Designing an antibody Fv against a RelE/ParE family toxin

The target is a type II toxin-antitoxin system RelE/ParE family toxin from Campylobacterales, possibly a single domain of it.

Target sequence: MYRLEIADYAKSIIAKQNPKNQRLLQSKLDDLEQGNFSGDKALKGRHKGKFRKRAGDFRIIYLKSEEVLLVCVIHIGHRKDIYKD

Starting Fv, numbered sequentially along each chain: VH: DVQLQESGPSLVKPSQTLSLTCSVTGDSVKYKIWSWIRKFPGNRLEYMGYVFMSGGLDYNPSLKSRISITRDTSKNQYYLDLNSVTTEDTATYYCANLDRSYWGQGTLVTVSA VL: DIVLTQSPATLSVTPGNSVSLSCRASQSVDNELHWYQQKSHESPRLLIKYAKTLMSGIPSRFSGSGSGTDFTLSINSVETEDFGMYFCQQLDGDVITFGGGTKLEIK

Predicted complex (target, then binder):
């Protein structure tokens, strides 16, 4: 349903994970493509306009436009490190 | 709708390489996880391996260096090569996306002299 | 690898009766266990994901229960179209594995 675009850095983070975590992360990306945003959090402050999806110990940071049915995944990181960039 | 279709030979001789193609329509091979699974006579299912979005691979250790999974994103296909087959490799082979529960209809491959 | 043991291997039942199929894991898989049905000459069909979640389009006579190592697929009032193979599958380990299957057949 949504077009999914994934930043190269985020793809590289996925590729470095063990098989179980790659499956988990890619399953959550599939949820975004299907328009499933349930449980996701809108970010505030310097990250206003971004959203966060949980994937186990990881967080997927994305932008979404309902007008053009587009999700842009801009960052993936471990929950303790995700906001340092 | 997403459709998966296996194609390749139904008969392979021992010691040869079994080569199969999965053609995917309705979704991109590049952006999801795609797997090969086989069912032996007697209904035992075995997970063979998969290719990730990155092009990275994971194989069932029982298939070691005999297995190769590749993809061609321009043709929206992915492939299975199984080297040095024996009669014990006779099975129905499925391509699948397990996250969406997409399965091909399966293709029976018999290994026989 | 996580070994999934299904029992019984074969279950004979008269339509209208209820049955329970067992799947036991060699170590905890939390709730990351799925149930599939496969009829003769067909591809596997996902019935239950995450131990208990019934998939859309699957009749409500199917239900799943359990967590950790012991899981059950229940079919209330078996119908003639329910005969076939049933497999459990776990996703918690590094390697995805399947159970050996239970054949549900007419008595």
């Amino acid at each position: 349903m949504y077009r999914l675009e994934i930043a190269d850095y985020a793809k590289s983070i996925i590729a470095k994970q063990n098989p179980k975590n790659q499956r988990l992360l890619q399953s959550k990306l599939d949820d975004l493509e299907q328009g499933n945003f349930s449980g996701d959090k809108a970010l505030k402050g310097r990250h206003k306009g971004k959203f966060r999806k949980r994937a186990g110990d990881f967080r997927i940071i994305y932008l979404k436009s309902e007008e053009v049915l587009l999700v842009c995944v801009i960052h993936i990181g471990h929950r303790k490190d995700i906001y340092k960039d | 709708d997403v459709q998966l279709q296996e194609s390749g030979p139904s008969l392979v001789k021992p010691s040869q390489t079994l080569s199969l193609t999965c053609s995917v329509t309705g979704d991109s091979v590049k952006y999801k996880i795609w797997s090969w699974i086989r069912k032996f006579p007697g209904n035992r299912l075995e997970y063979m391996g998969y290719v990730f979005m990155s092009g990275g691979l994971d194989y069932n250790p029982s298939l070691k260096s005999r297995i190769s999974i590749t993809r061609d994103t321009s043709k929206n296909q992915y492939y299975l090569d199984l080297n040095s087959v024996t009669t014990e490799d006779t099975a129905t082979y499925y391509c699948a996306n397990l996250d969406r529960s997409y399965w091909g209809q399966g293709t029976l491959v018999t290994v026989s002299a | 690898d996580i070994v999934l043991t299904q029992s019984p291997a074969t279950l004979s039942v008269t339509p209208g009766n209820s049955v329970s199929l067992s799947c036991r894991a060699s170590q905890s898989v939390d709730n990351e266990l799925h149930w599939y049905q496969q009829k003769s000459h067909e591809s596997p069909r996902l019935l239950i994901k995450y131990a208990k979640t019934l998939m859309s389009g699957i009749p409500s006579r199917f239900s799943g229960s359990g967590s950790g190592t012991d899981f059950t697929l229940s079919i209330n009032s078996v119908e003639t179209e329910d005969f076939g193979m049933y497999f459990c599958q776990q996703l918690d380990g590094d390697v995805i594995t399947f159970g050996g299957g239970t054949k549900l057949e007419i008595k």

All structures and binding outcomes here are computed predictions, not laboratory measurements.

1. How do glutamate in place of VH Tyr50 and glutamine in place of VH Met53 affect binding? Very negatively, by prediction. In the starting design, our first baseline, these CDR-H2 residues rest against the target: Tyr50 on Arg23, and Met53 on Ile6 and Gln26. The mutant has no reliable pose. Losing hydrophobic surface may be the cause, but the swaps cannot be judged separately.

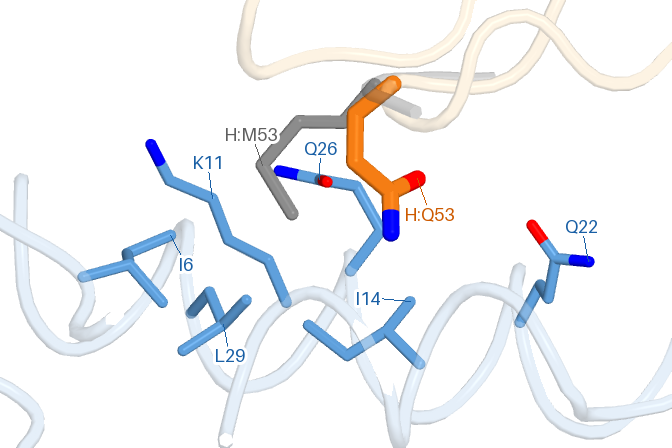
Glutamine in place of VH Met53 near target Ile6, Ile14 and Gln26, with the old side chain gray, the new one orange and target residues blue. Only one of the repeated predictions is pictured each time, with dashes for its possible hydrogen bonds; the text goes by what most predictions agree on, which may be fewer bonds.

2. Does serine in place of VL Gly93 make a better binder than the baseline? No, the predicted binding is poorer. This CDR-L3 glycine hydrogen-bonds through its backbone to target Arg23. The mutant cannot be placed with confidence, so no contact explains the loss.

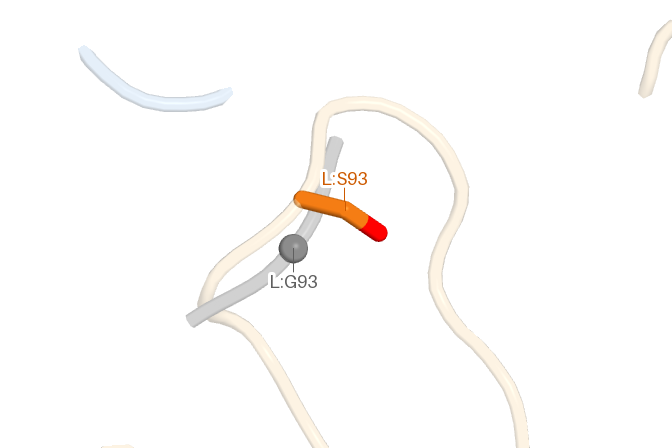
Serine in place of VL Gly93, with no target residue near enough to draw.

3. Is leucine in place of VH Asp58 likely to hurt the interaction? Yes, it is predicted to. Asp58, in CDR-H2, lies against target Pro19. Leucine might seem a natural partner for a proline ring, but the mutant's pose is uncertain and the cause stays open.

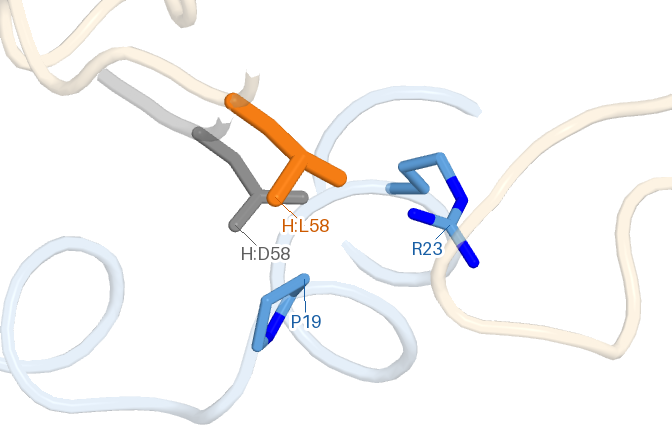
Leucine in place of VH Asp58, beside target Pro19 and Arg23.

4. What is the impact of leucine in place of VH Ser54 with asparagine in place of VH Asp99? Positive, the prediction says. In CDR-H2, serine only grazes target Ala15 and Gln22, whereas leucine packs against Lys11 and Ala15. In CDR-H3, asparagine keeps the contact with target Ser27, and VH Lys32 gains one with Gln26. Added nonpolar contact could help, as could removing a negative charge near target Asp30. Both swaps enter the baseline.

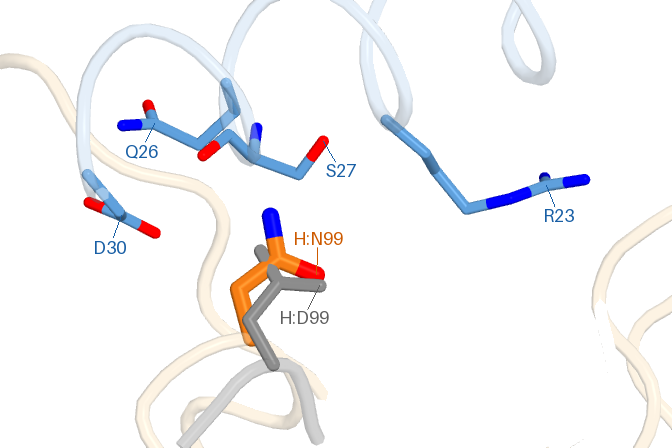
Asparagine in place of VH Asp99, among target Arg23, Gln26, Ser27 and Asp30.

5. Is a mutant with threonine in place of VH Leu54 and phenylalanine in place of VL Tyr50 a better binder? No, it is predicted to be much poorer. Leu54 covers target Lys11 and Ala15, while VL Tyr50, in CDR-L2, only brushes Ser27. No dependable pose emerges. Threonine may be too short to replace leucine's packing, though the lost tyrosine hydroxyl could also matter.

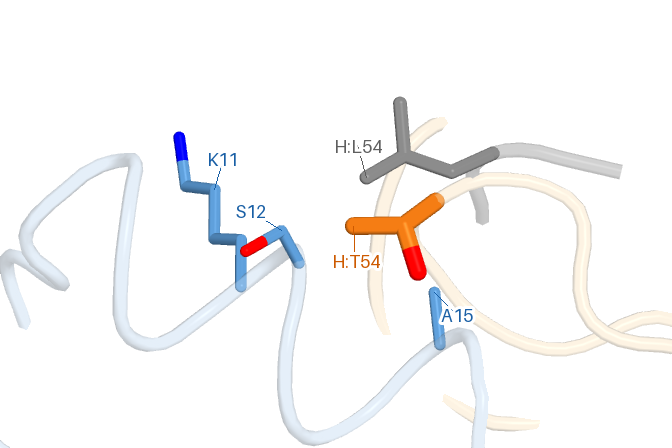
Threonine in place of VH Leu54, overlaid on the baseline pose near target Lys11, Ser12 and Ala15.

6. Do leucine in place of VL Gly93 and phenylalanine in place of VL Ile96 harm the interaction? Yes, severely, in the prediction. Both original CDR-L3 residues meet target Arg23, glycine by its backbone and isoleucine by packing. The mutant's placement is unresolved; the added bulk may crowd this spot.

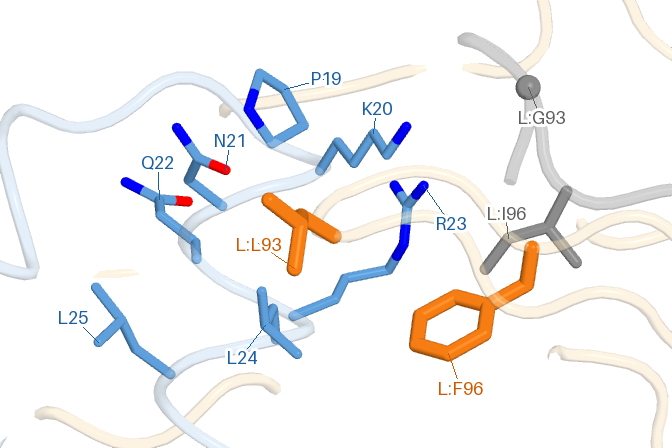
Leucine and phenylalanine in place of VL Gly93 and Ile96, overlaid on the baseline pose near target residues Pro19 to Leu25.

7. How much does leucine in place of VL Ile96 change binding? Negligibly, as modelled. Leucine packs against target Arg23 just as isoleucine does, suggesting that either aliphatic shape serves. The baseline keeps isoleucine.

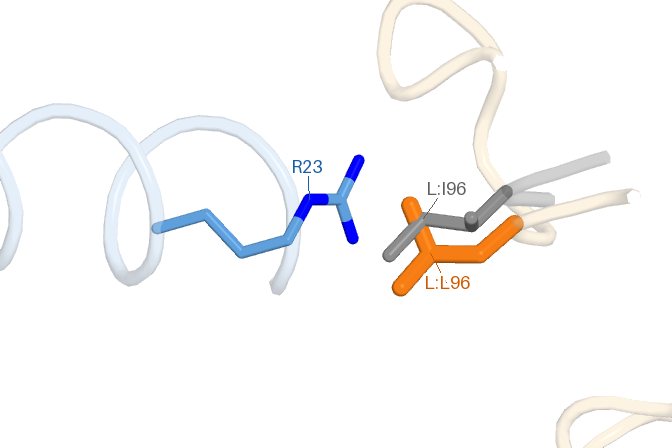
Leucine in place of VL Ile96, beside target Arg23.

8. Does asparagine in place of VH Gly56 outperform the baseline? Yes, by a wide predicted margin. The CDR-H2 glycine hardly reaches target Gln22. Asparagine hydrogen-bonds to Gln22 and to the backbone of Ala15, and also packs against Ala15. Its amide, both donor and acceptor, probably anchors the loop. Elsewhere, VH Asn99 gains contact with target Gln26, and VL Asp94 with Pro19 and Arg23. This mutant becomes the baseline.

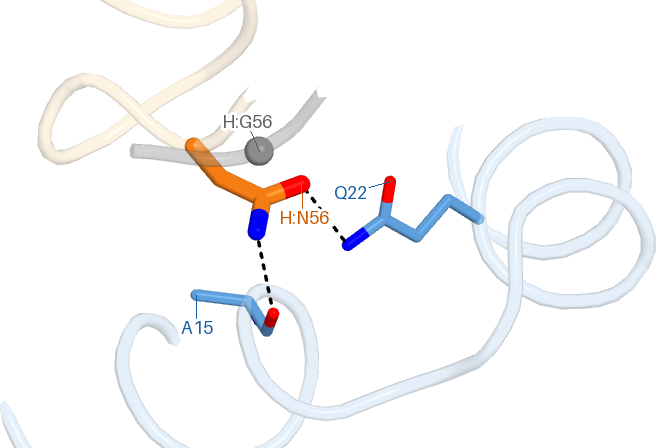
Asparagine in place of VH Gly56, beside target Ala15 and Gln22.

9. Would asparagine in place of VH Tyr50 weaken the interaction? Yes, sharply, according to the prediction. In the current baseline, tyrosine packs on target Pro19 and hydrogen-bonds to Gln22. Asparagine makes no lasting contact, probably because it is too short. VH Met53 picks up target Leu29, but VH Lys32, Ile33 and Phe52 lose their contacts with Gln26, Gln22 and Ile14, respectively.

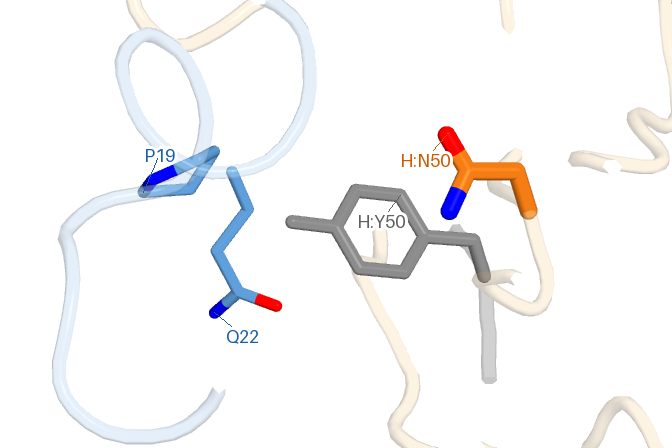
Asparagine in place of VH Tyr50, with target Pro19 and Gln22.

10. What effect do leucine in place of VH Asn56 and tyrosine in place of VH Arg100 have? A strongly negative one is predicted. Leucine still touches target Ala15 but cannot make asparagine's hydrogen bonds. In CDR-H3, tyrosine packs against target Met1, Asp30 and Gln34 and hydrogen-bonds to Asp30 and Glu33, but arginine's salt bridge to Glu33 is gone. Several CDR-H1 contacts vanish too. The new contacts apparently fail to compensate, though neither swap can be blamed alone.

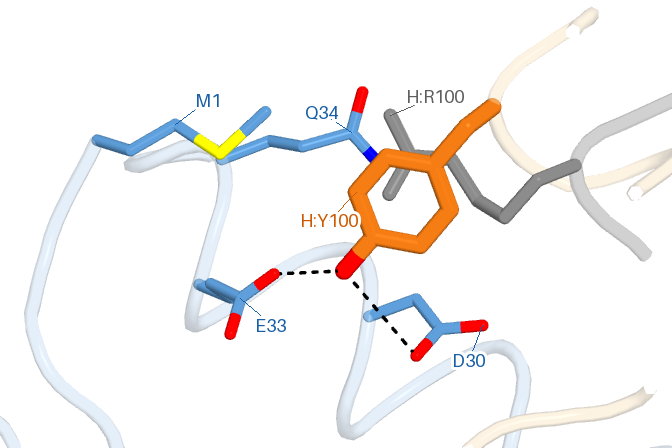
Tyrosine in place of VH Arg100, among target Met1, Asp30, Glu33 and Gln34.

11. On the present baseline, does serine in place of VL Gly93 give a better binder? Yes, predicted binding improves, and serine is kept. The backbone hydrogen bond to target Arg23 persists, and no new contact explains the gain. The same swap hurt in mutant 2, so its effect seems to depend on the VH swaps adopted since.

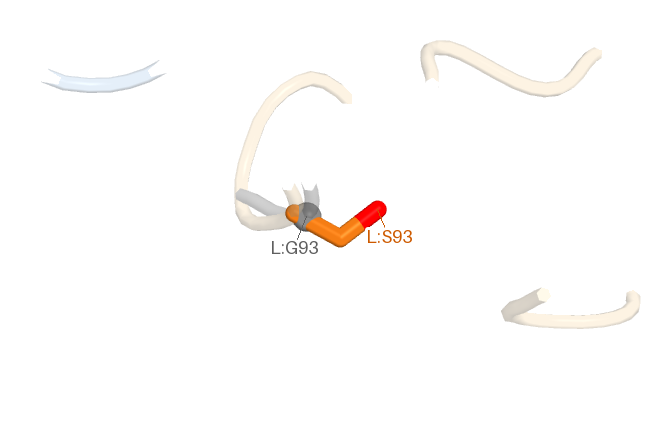
Serine in place of VL Gly93, shown without target residues because none is close enough.

12. Is phenylalanine in place of VH Asp58 likely to hurt? No, the modelled interaction stays about the same. The ring lies against target Pro19 as aspartate does, so the charge appears dispensable here. Given mutant 3 as well, hydrophobicity at this position shows no benefit. Aspartate stays.

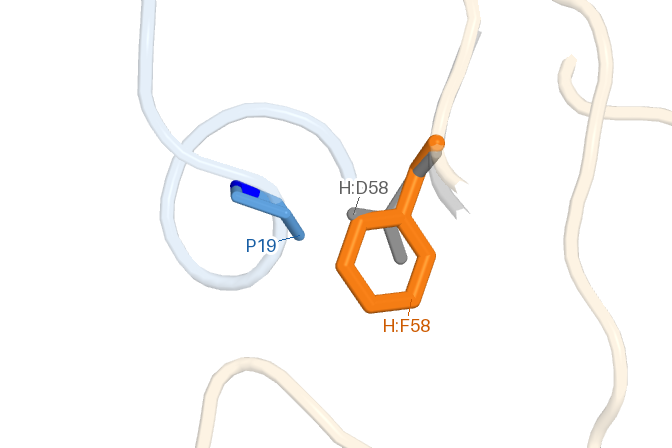
Phenylalanine in place of VH Asp58, beside target Pro19.

13. How does proline in place of VH Arg100 affect binding? The predicted effect is heavily negative. Arginine packs against target Asp30 and Gln34 and forms a salt bridge with Glu33; proline holds no stable contact, and the CDR-H1 and CDR-H2 contacts shift. Proline may also distort the loop, but together with mutant 10 this suggests that the acidic patch favors a long, positive side chain.

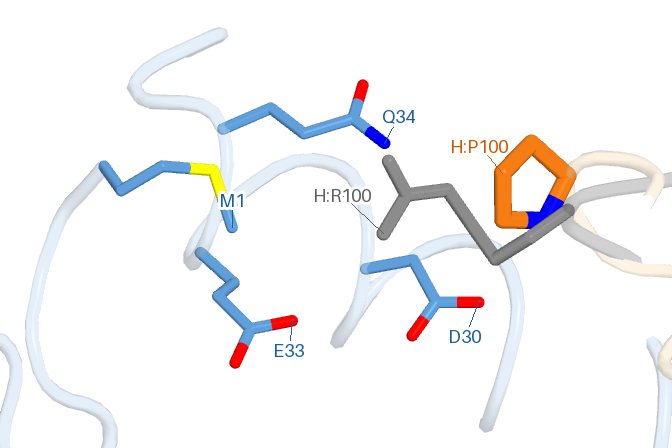
Proline in place of VH Arg100, with target Met1, Asp30, Glu33 and Gln34.

14. Does lysine in place of VH Ile33 beat the baseline? No, it is computed to bind far more poorly. This CDR-H1 isoleucine nestles against target Gln22, Arg23 and Gln26, and the mutant yields no trustworthy pose. Burying a positive charge next to Arg23 is a plausible cause.

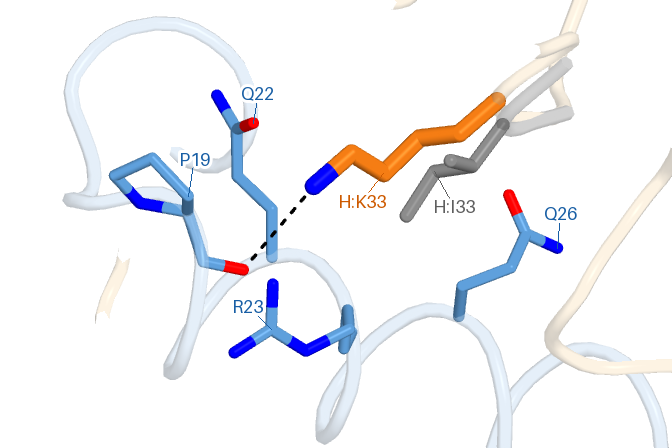
Lysine in place of VH Ile33, near target Pro19, Gln22, Arg23 and Gln26.

15. Do lysine in place of VL Tyr50 and threonine in place of VL Asp94 impair the interaction? Yes, weaker binding is expected. Tyrosine only skims target Ser27, and lysine finds no steady partner. Asp94, in CDR-L3, packs against target Asn18 and Pro19 and hydrogen-bonds with Lys20 and Arg23, whereas threonine keeps only Pro19. Those lost bonds are a likely cause, though the swaps are not separated.

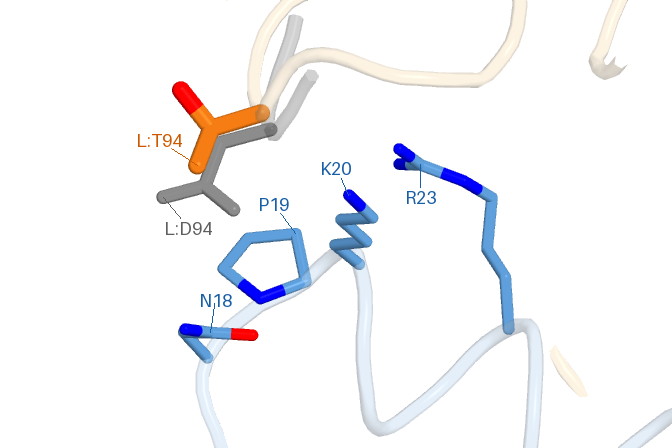
Threonine in place of VL Asp94, near target Asn18, Pro19, Lys20 and Arg23.

The best design is mutant 11, carrying VH Leu54, Asn56 and Asn99 and VL Ser93. It is predicted to bind far better than the starting design, with a confidently modelled interface.

Final sequence: VH: DVQLQESGPSLVKPSQTLSLTCSVTGDSVKYKIWSWIRKFPGNRLEYMGYVFMLGNLDYNPSLKSRISITRDTSKNQYYLDLNSVTTEDTATYYCANLNRSYWGQGTLVTVSA VL: DIVLTQSPATLSVTPGNSVSLSCRASQSVDNELHWYQQKSHESPRLLIKYAKTLMSGIPSRFSGSGSGTDFTLSINSVETEDFGMYFCQQLDSDVITFGGGTKLEIK

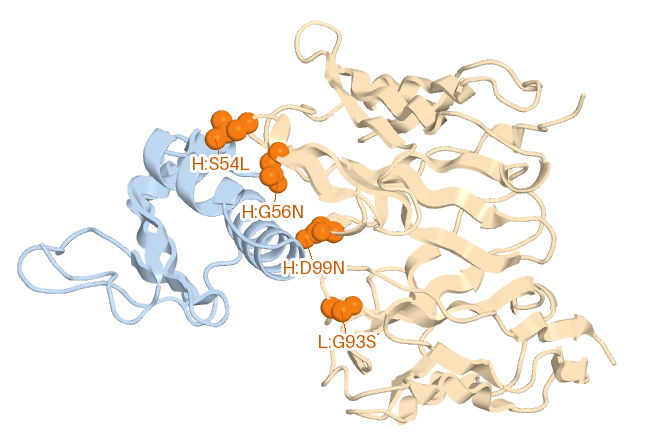
The final complex, with the target pale blue, the binder pale orange and side chains that differ from the start as orange spheres.

The predictions favor a binder that grips the target's helical stretches from Lys11 to Gln34. Around Lys11 and Ile14, they favor the hydrophobic VH Phe52, Met53 and Leu54. At Ala15 and Gln22, they reward the hydrogen-bonding amide of VH Asn56, the clearest gain from a single swap. VH Tyr50 supplies a long aromatic side chain reaching Pro19 and Gln22, while VH Ile33 and the neutral Asn99 lie against Arg23 and Gln26.

Charges are best matched at either side: VH Arg100 and Lys32 pair with target Glu33, and the acidic VL Asp92 and Asp94 meet Lys20. Target Arg23 takes hydrogen bonds from the CDR-L3 backbone and packing from isoleucine or leucine at VL 96. A small residue suits VL 93, with serine favored only in the later design.

The predictions argue against shortening VH Tyr50, putting lysine at VH 33, giving up the VH Arg100 salt bridge, or enlarging VL 93 and 96 together.